Designing a minibinder for ribosome hibernation promoting factor

The target was the ribosome hibernation promoting factor from Xanthomonadales.

Target sequence: MQIQISGQHIQVTPALRERVEQQIGRFERLFDNITGLDVVLSVDKAEHKAGGTLHCSGTRLHAEGHARLQDGTISDRMYAAIDEMVTKLADQLKKHKEKLKDHHNAEGREARAAVE

Starting binder sequence: PSEAERAELRRLATEALRRVAARLEERERRGEGDFGEIWRALAQAGMDLDNAEDDPEAIRRILEFARRMLRLLQ

Computed backbone of the complex, before any changes:
């Protein structure tokens, strides 16, 4: 899996990169065909934002995480944004997997109904 | 420096960064300017503090940055 992390007018530290890489390990356990993740980190005043685009074969999933003042100190805000982004992407992956499973089940029910 | 001294230095830097953020928010509520560059520098300092782990020289530089910003924002 290819991971690209960039900052809009901020520098990405090794600790931030490590947090993203640790969190993305969750995706690899859920899906075998993840090809890449593009992450953009940014700040607008007190708001810290992490936007992620996850690439699967033939599918792209996008989510954003945001950190509010009450999520921690100023130093923890970007970590919280990253964690929220990853959680949202994981939820989308689970729904995508369930959608594929439901498509297979619907085809089976349609075949049975046609015989009845 | 000892573990206790490093912990205190990190505490001071964390608190100083928090105070800079609070002062920026107050000035913006008063309509006293566009602080976008300072907000980005503050965010970077917070991320650098997390990345510094137990490096006291890095933490001290961050503390000095925060104190300079507080003087600037008086």
């Amino acid at each position: 899996m290819q991971i690209q992390i960039s900052g809009q007018h901020i520098q990405v530290t090794p600790a931030l990169r490590e947090r993203v890489e640790q969190q993305i390990g969750r995706f690899e356990r859920l899906f075998d065909n993840i090809t890449g993740l593009d992450v953009v980190l940014s700040v607008d005043k007190a708001e810290h934002k992490a936007g992620g685009t996850l690439h699967c074969s033939g599918t792209r999933l996008h989510a954003e995480g945001h950190a509010r003042l009450q999520d921690g100190t100023i130093s923890d805000r970007m970590y919280a944004a990253i964690d929220e982004m990853v959680t949202k992407l994981a939820d989308q992956l689970k729904k995508h997997k369930e959608k594929l499973k439901d498509h297979h089940n619907a085809e089976g029910r349609e075949a049975r109904a046609a015989v009845e | 420096p000892s573990e206790a001294e490093r912990a205190e230095l990190r505490r001071l830097a964390t608190e100083a960064l928090r105070r800079v953020a609070a002062r920026l928010e107050e000035r913006e509520r008063r309509g006293e300017g566009d602080f976008g560059e300072i907000w980005r520098a503050l965010a970077q300092a917070g991320m650098d503090l997390d990345n510094a782990e137990d490096d006291p020289e890095a933490i001290r530089r961050i503390l000095e940055f925060a104190r300079r910003m507080l003087r600037l924002l008086q």

All structures, and the effect of every replacement, were predicted by a model rather than measured.

The first step, Q44Y, was predicted to destabilize the complex severely. Q44, on the binder's second helix, had rested against target Q11 and hydrogen-bonded to its backbone. A rigid tyrosine ring probably could not reproduce that bond. The starting design remained the incumbent, the best so far and the basis for the next step.

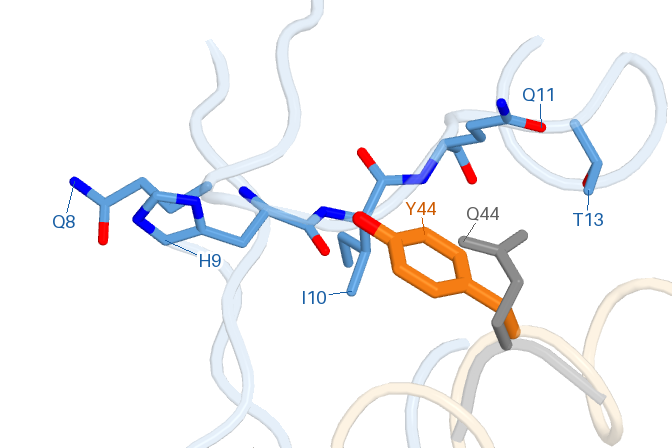
Q44Y overlaid on the earlier pose, with the old side chain in gray, the new one in orange, and target Q8, H9, I10, Q11 and T13 in blue. These views use one predicted model apiece and draw its polar contacts as dashes; some don't hold up in repeat predictions, and the text doesn't count them.

L42K/A43L/D50E/N51D made the design far less likely to bind, by the model. Binder L42 and A43 had met the hydrophobic target residues I74 and V43, while binder D50 lay near target D76 and binder N51 bonded to the backbone of target A15. A charge against I74, or more acid near D76, could have been responsible.

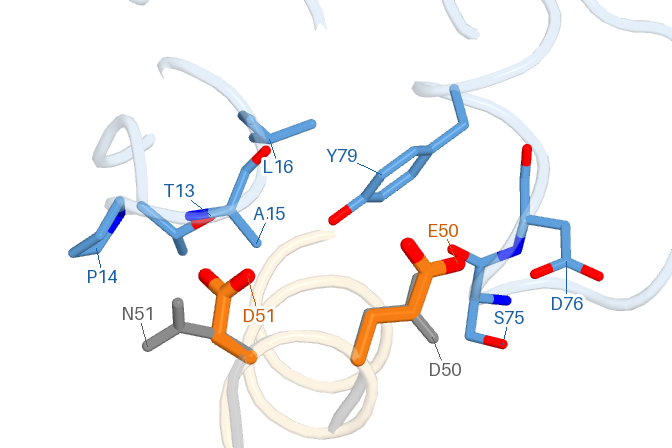
D50E/N51D overlaid on the earlier pose, near target T13, A15, S75, D76 and Y79.

Step 3, E28K/R40Y/Q44M/N51Y, was predicted to be strongly deleterious. It removed the binder amides that had bonded to the target backbone at Q11 and A15, and put a positive charge where binder E28 had touched target K45. Both lost bonds and repulsion were plausible causes.

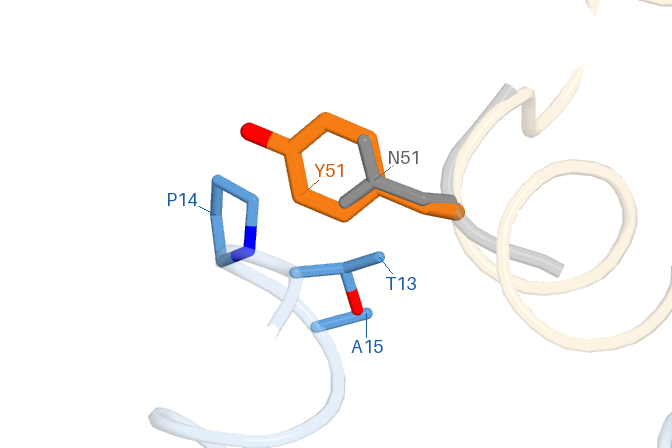
N51Y overlaid on the earlier pose, beside target T13, P14 and A15.

With M47N alone, the predicted complex was greatly destabilized. M47, on the binder's second helix, had nestled among target I10, L16 and M78. Asparagine is shorter and polar, and this oily patch probably offered little to compensate for stripping water from it.

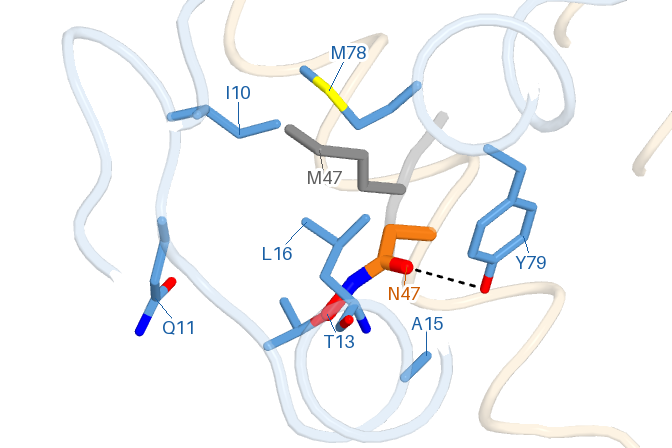
M47N with target I10, L16, M78 and their neighbors.

Step 5 tried M47L, which was predicted to be beneficial and gave a new incumbent. The leucine touched target L16 and S75 but no longer I10 or M78. Elsewhere, binder R18 gained a hydrogen bond to the backbone of target G72, binder L17 eased away from target I74, and binder N51 lost its bond to target A15. These mixed changes did not clearly explain the gain, though leucine keeps the site hydrophobic and has less flexibility to lose than methionine.

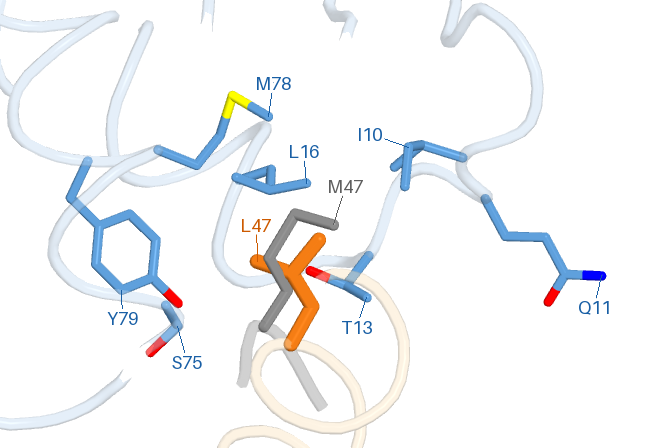
M47L among target I10, L16, S75 and M78.

On that background, L17V/E28Q/A43W/N51W was far less likely to bind, by the model. The small binder A43 had fitted against target V43 and H48, and binder N51 against target T13. Tryptophan may have been too bulky at either site, but the model found no reliable arrangement of the two chains to inspect.

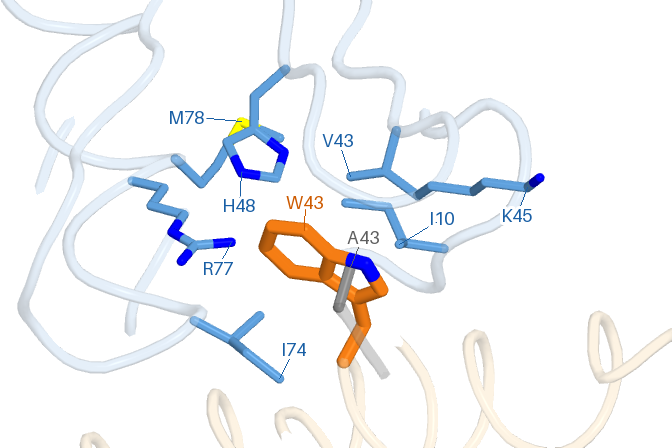
A43W with target V43, H48, I74 and nearby residues.

Next came E28F/L42A/A43D/Q44D, predicted to destabilize the complex sharply. Alanine shortened the binder side chain that had reached target I74, and aspartate brought a charge to the spot facing target V43. The other aspartate lacked the amide with which binder Q44 had bonded to the target backbone. Any of these could have hurt.

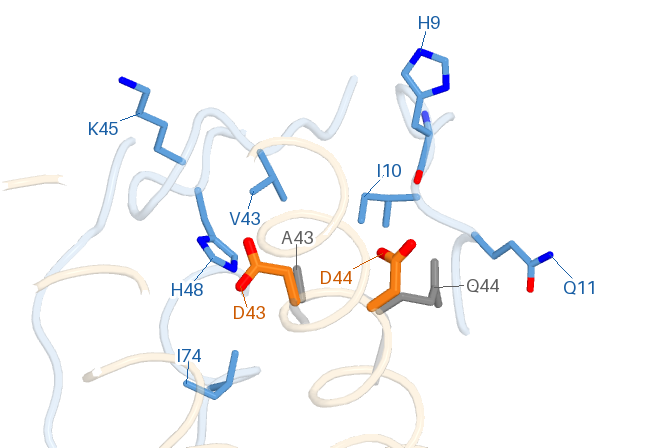
A43D/Q44D overlaid on the earlier pose, near target Q11, V43 and H48.

For L42Y/L47I/D50Y, the prediction was strongly deleterious. In the incumbent, binder D50 hydrogen-bonded to target S75 and Y79, whose hydroxyl groups suit a carboxylate. Tyrosine probably could not preserve that geometry, and the other two replacements changed the shapes presented to target I74 and L16.

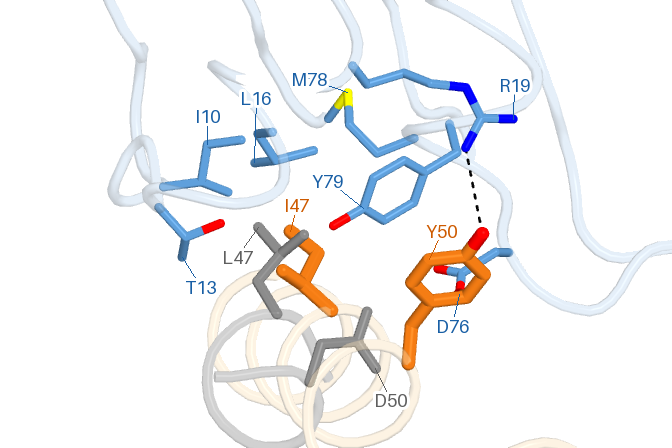
L47I/D50Y with target L16, R19, D76, M78 and Y79.

Step 9, E28Q/W39M/Q44H/D50F, left the design much less likely to bind, by the model. Binder W39 had laid its broad ring against target K45 and A46, a surface methionine would probably cover less well. The hydrogen-bonding side chains of binder Q44 and D50 were exchanged too, so the cause could not be isolated.

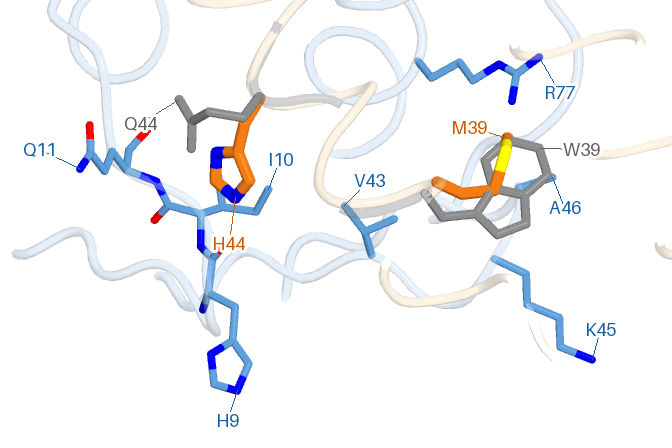
W39M/Q44H overlaid on the earlier pose, near target Q11, K45 and A46.

E28I/R40Y/L47K was predicted to be highly deleterious. Binder E28 and R40 had touched target K45 and H9, respectively, and either change may have mattered. Lysine at binder position 47 was a natural suspect, since it brought a charge to the hydrophobic site by target L16, where polar asparagine had already fared poorly.

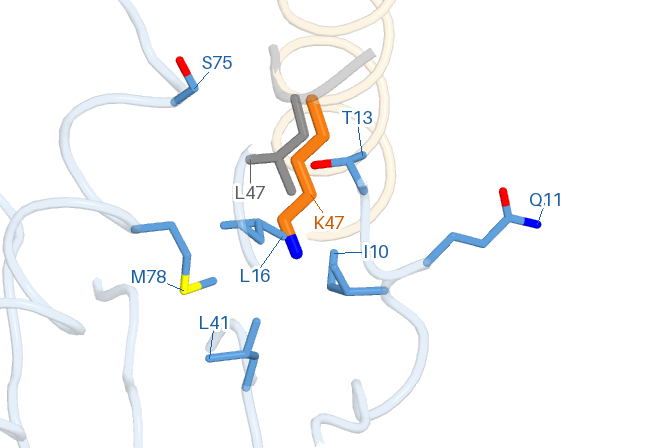
L47K overlaid on the earlier pose, among target I10, L16, L41 and M78.

Step 11 combined T14F/A21Y/W39E/L42Y, and the model predicted a large destabilization. Binder T14, A21 and L42 had all been near target T73 or I74, so three new aromatic rings may have crowded that stretch. Meanwhile, the ring that had covered target K45 and A46 was gone.

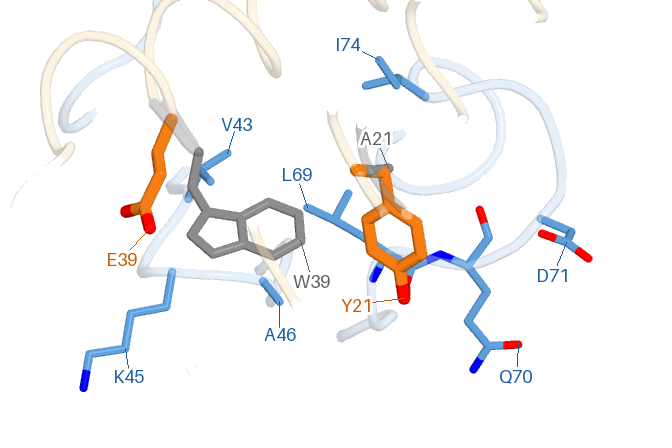
W39E/A21Y with target K45, A46, L69 and I74.

The single replacement E25R made binding far less likely, by the model. In the incumbent, E25 on the binder's first helix touched target A46 and formed a salt bridge with target R77. Reversing its charge presumably turned attraction into repulsion.

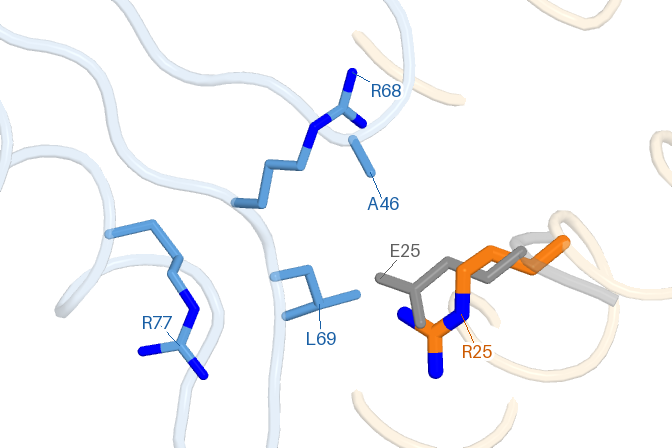
E25R beside target A46, R68, L69 and R77.

L17F/W39S/L47I was predicted to destabilize the complex greatly. Serine could offer target K45 and A46 little of tryptophan's surface. Isoleucine branches closer to the backbone than leucine and may have fitted less well against target L16, although it had only been tried alongside other replacements.

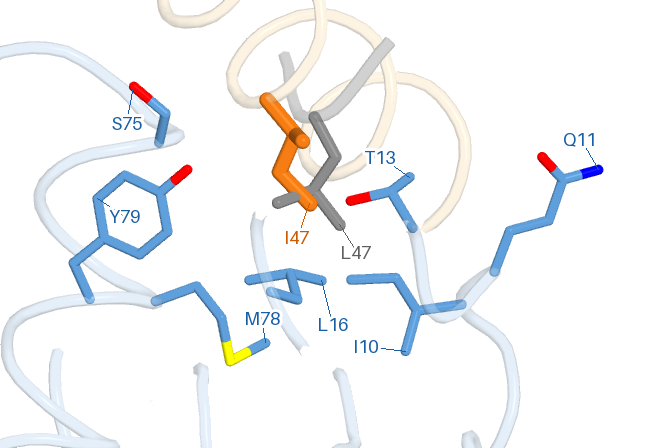
L47I among target I10, L16, S75 and M78.

Step 14, W39Y/L47K/N51H, was strongly deleterious in the prediction. It again placed lysine by target L16, while shrinking the ring against target K45 and altering the contact with target T13. The result was consistent with a cost for burying charge, without isolating it.

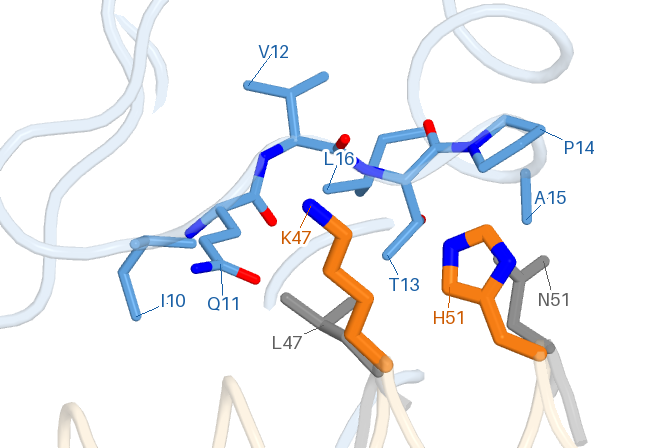
L47K/N51H overlaid on the earlier pose, along target I10 through L16.

T14N/E28S/L47F was predicted to stabilize the complex greatly, and all three replacements passed into the incumbent. Binder F47 kept leucine's contacts with target L16 and S75 and also reached I10, H48 and M78. Binder N14 still touched target T73, whereas binder S28 had no lasting partner, and binder E25 and R40 lost their packing against target A46 and H9. Fuller coverage of the hydrophobic patch was a plausible explanation, but the ring could not be credited separately.

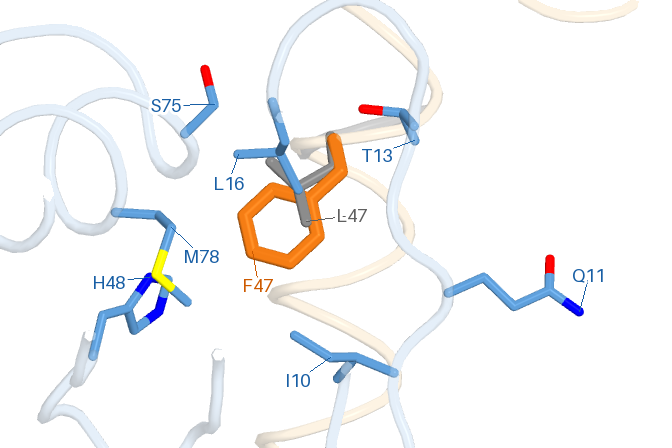
L47F among target I10, L16, H48, S75 and M78.

From there, L17Q/Q44N/F47M/D48S was less likely to bind, by the model, and was not kept. Binder N44 bonded to the target backbone at both H9 and Q11, and binder R40 gained contact with target H9 and I10. However, binder M47 touched target T13, L16 and S75 without the ring's reach to I10, H48 and M78. Binder A43 also parted from target V43, and binder D50 lost its bond to target S75. The losses apparently outweighed the gains.

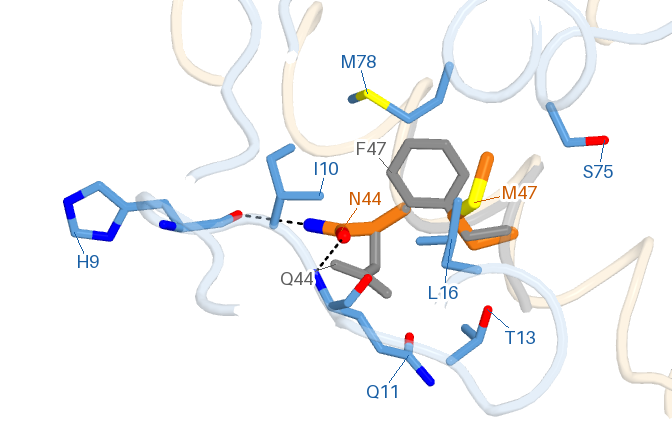
F47M/Q44N with target H9, I10, Q11, L16, S75 and M78.

Step 17 was Q44R, predicted to be severely deleterious. Arginine can donate hydrogen bonds, but it is longer than glutamine and charged. Together with the tyrosine result, this suggested that the backbone of target Q11 was best met by a modestly sized, neutral amide.

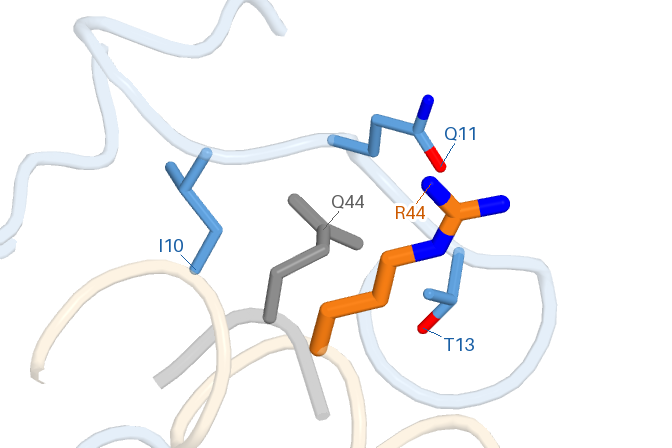
Q44R overlaid on the earlier pose, beside target I10, Q11 and T13.

N14Q/A21D/F47L/D48N made the design more likely to bind, by the model, and it became the incumbent. Binder A21 had only grazed target I74 and R77, whereas D21 rested against the former and formed a salt bridge with the latter. Binder Q14 stayed on target T73, binder N48 remained at the fringe by target T13, and binder R40 regained target H9. Returning to leucine narrowed the contacts of binder position 47 to target L16 and S75. The new salt bridge may have more than made up for that, though it was not tested alone.

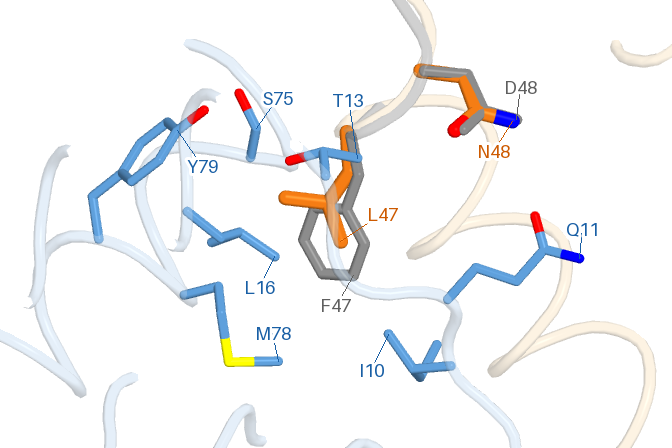
F47L/D48N with target I10, T13, L16, S75 and M78.

Step 19, L17Y, was predicted to destabilize the complex severely. L17, on the binder's first helix, had only brushed target I74, so its contacts did little to explain the result. Tyrosine may have crowded the interface or disturbed the packing of the binder's own helices.

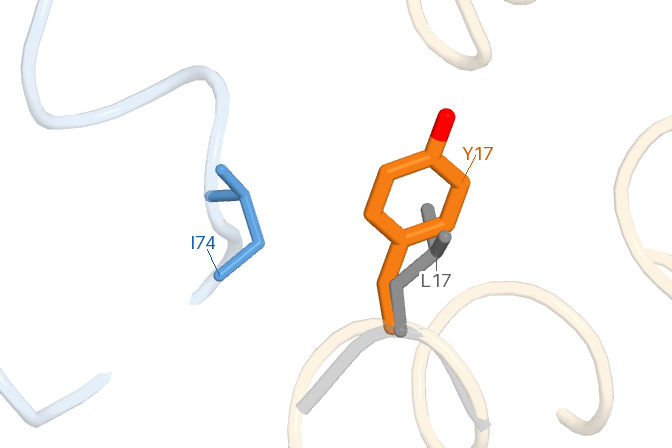
L17Y overlaid on the earlier pose, beside target I74.

The best design overall was the one from step 18, which differed from the start by T14Q/A21D/E28S/M47L/D48N. By the model, it was far more likely to bind than the starting design, and its interface was predicted with confidence.

Final binder sequence: PSEAERAELRRLAQEALRRVDARLEERSRRGEGDFGEIWRALAQAGLNLDNAEDDPEAIRRILEFARRMLRLLQ

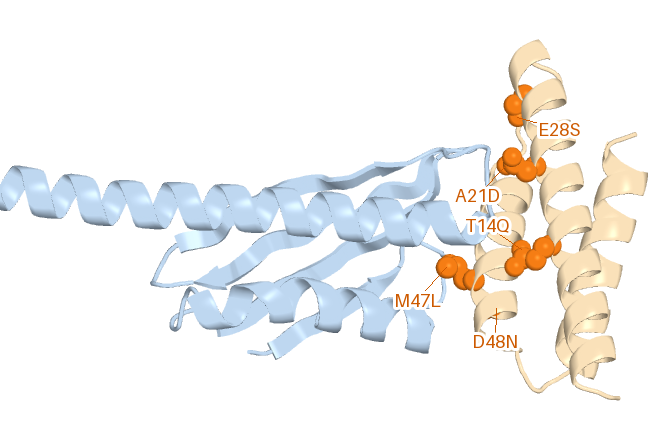
The whole final complex, with the target in pale blue, the binder in pale orange, and side chains that differ from the start as orange spheres.

Taken together, the predictions favored a hydrophobic center on the binder's second helix. At binder position 47, facing target L16, leucine beat methionine in a direct comparison, and phenylalanine was part of a large gain. Around it, the favored designs kept binder L42 against target I74, a small A43 against target V43, and the broad W39 across target K45 and A46, although these three were only ever changed in combinations.

Around that center, the predictions favored well-matched polar side chains: binder Q44 for the backbone of target Q11, binder D50 for target S75 and Y79, and binder N51 for target T13. On the binder's first helix, they favored acids at positions 21 and 25, near target R77, and accepted threonine, asparagine or glutamine at position 14, against target T73. The clearest things to avoid in the binder, each predicted to be very costly alone, were asparagine at 47, tyrosine or arginine at 44, arginine at 25 and tyrosine at 17. Combined replacements also argued, less directly, against lysine or isoleucine at 47 and against bulk or charge at 43.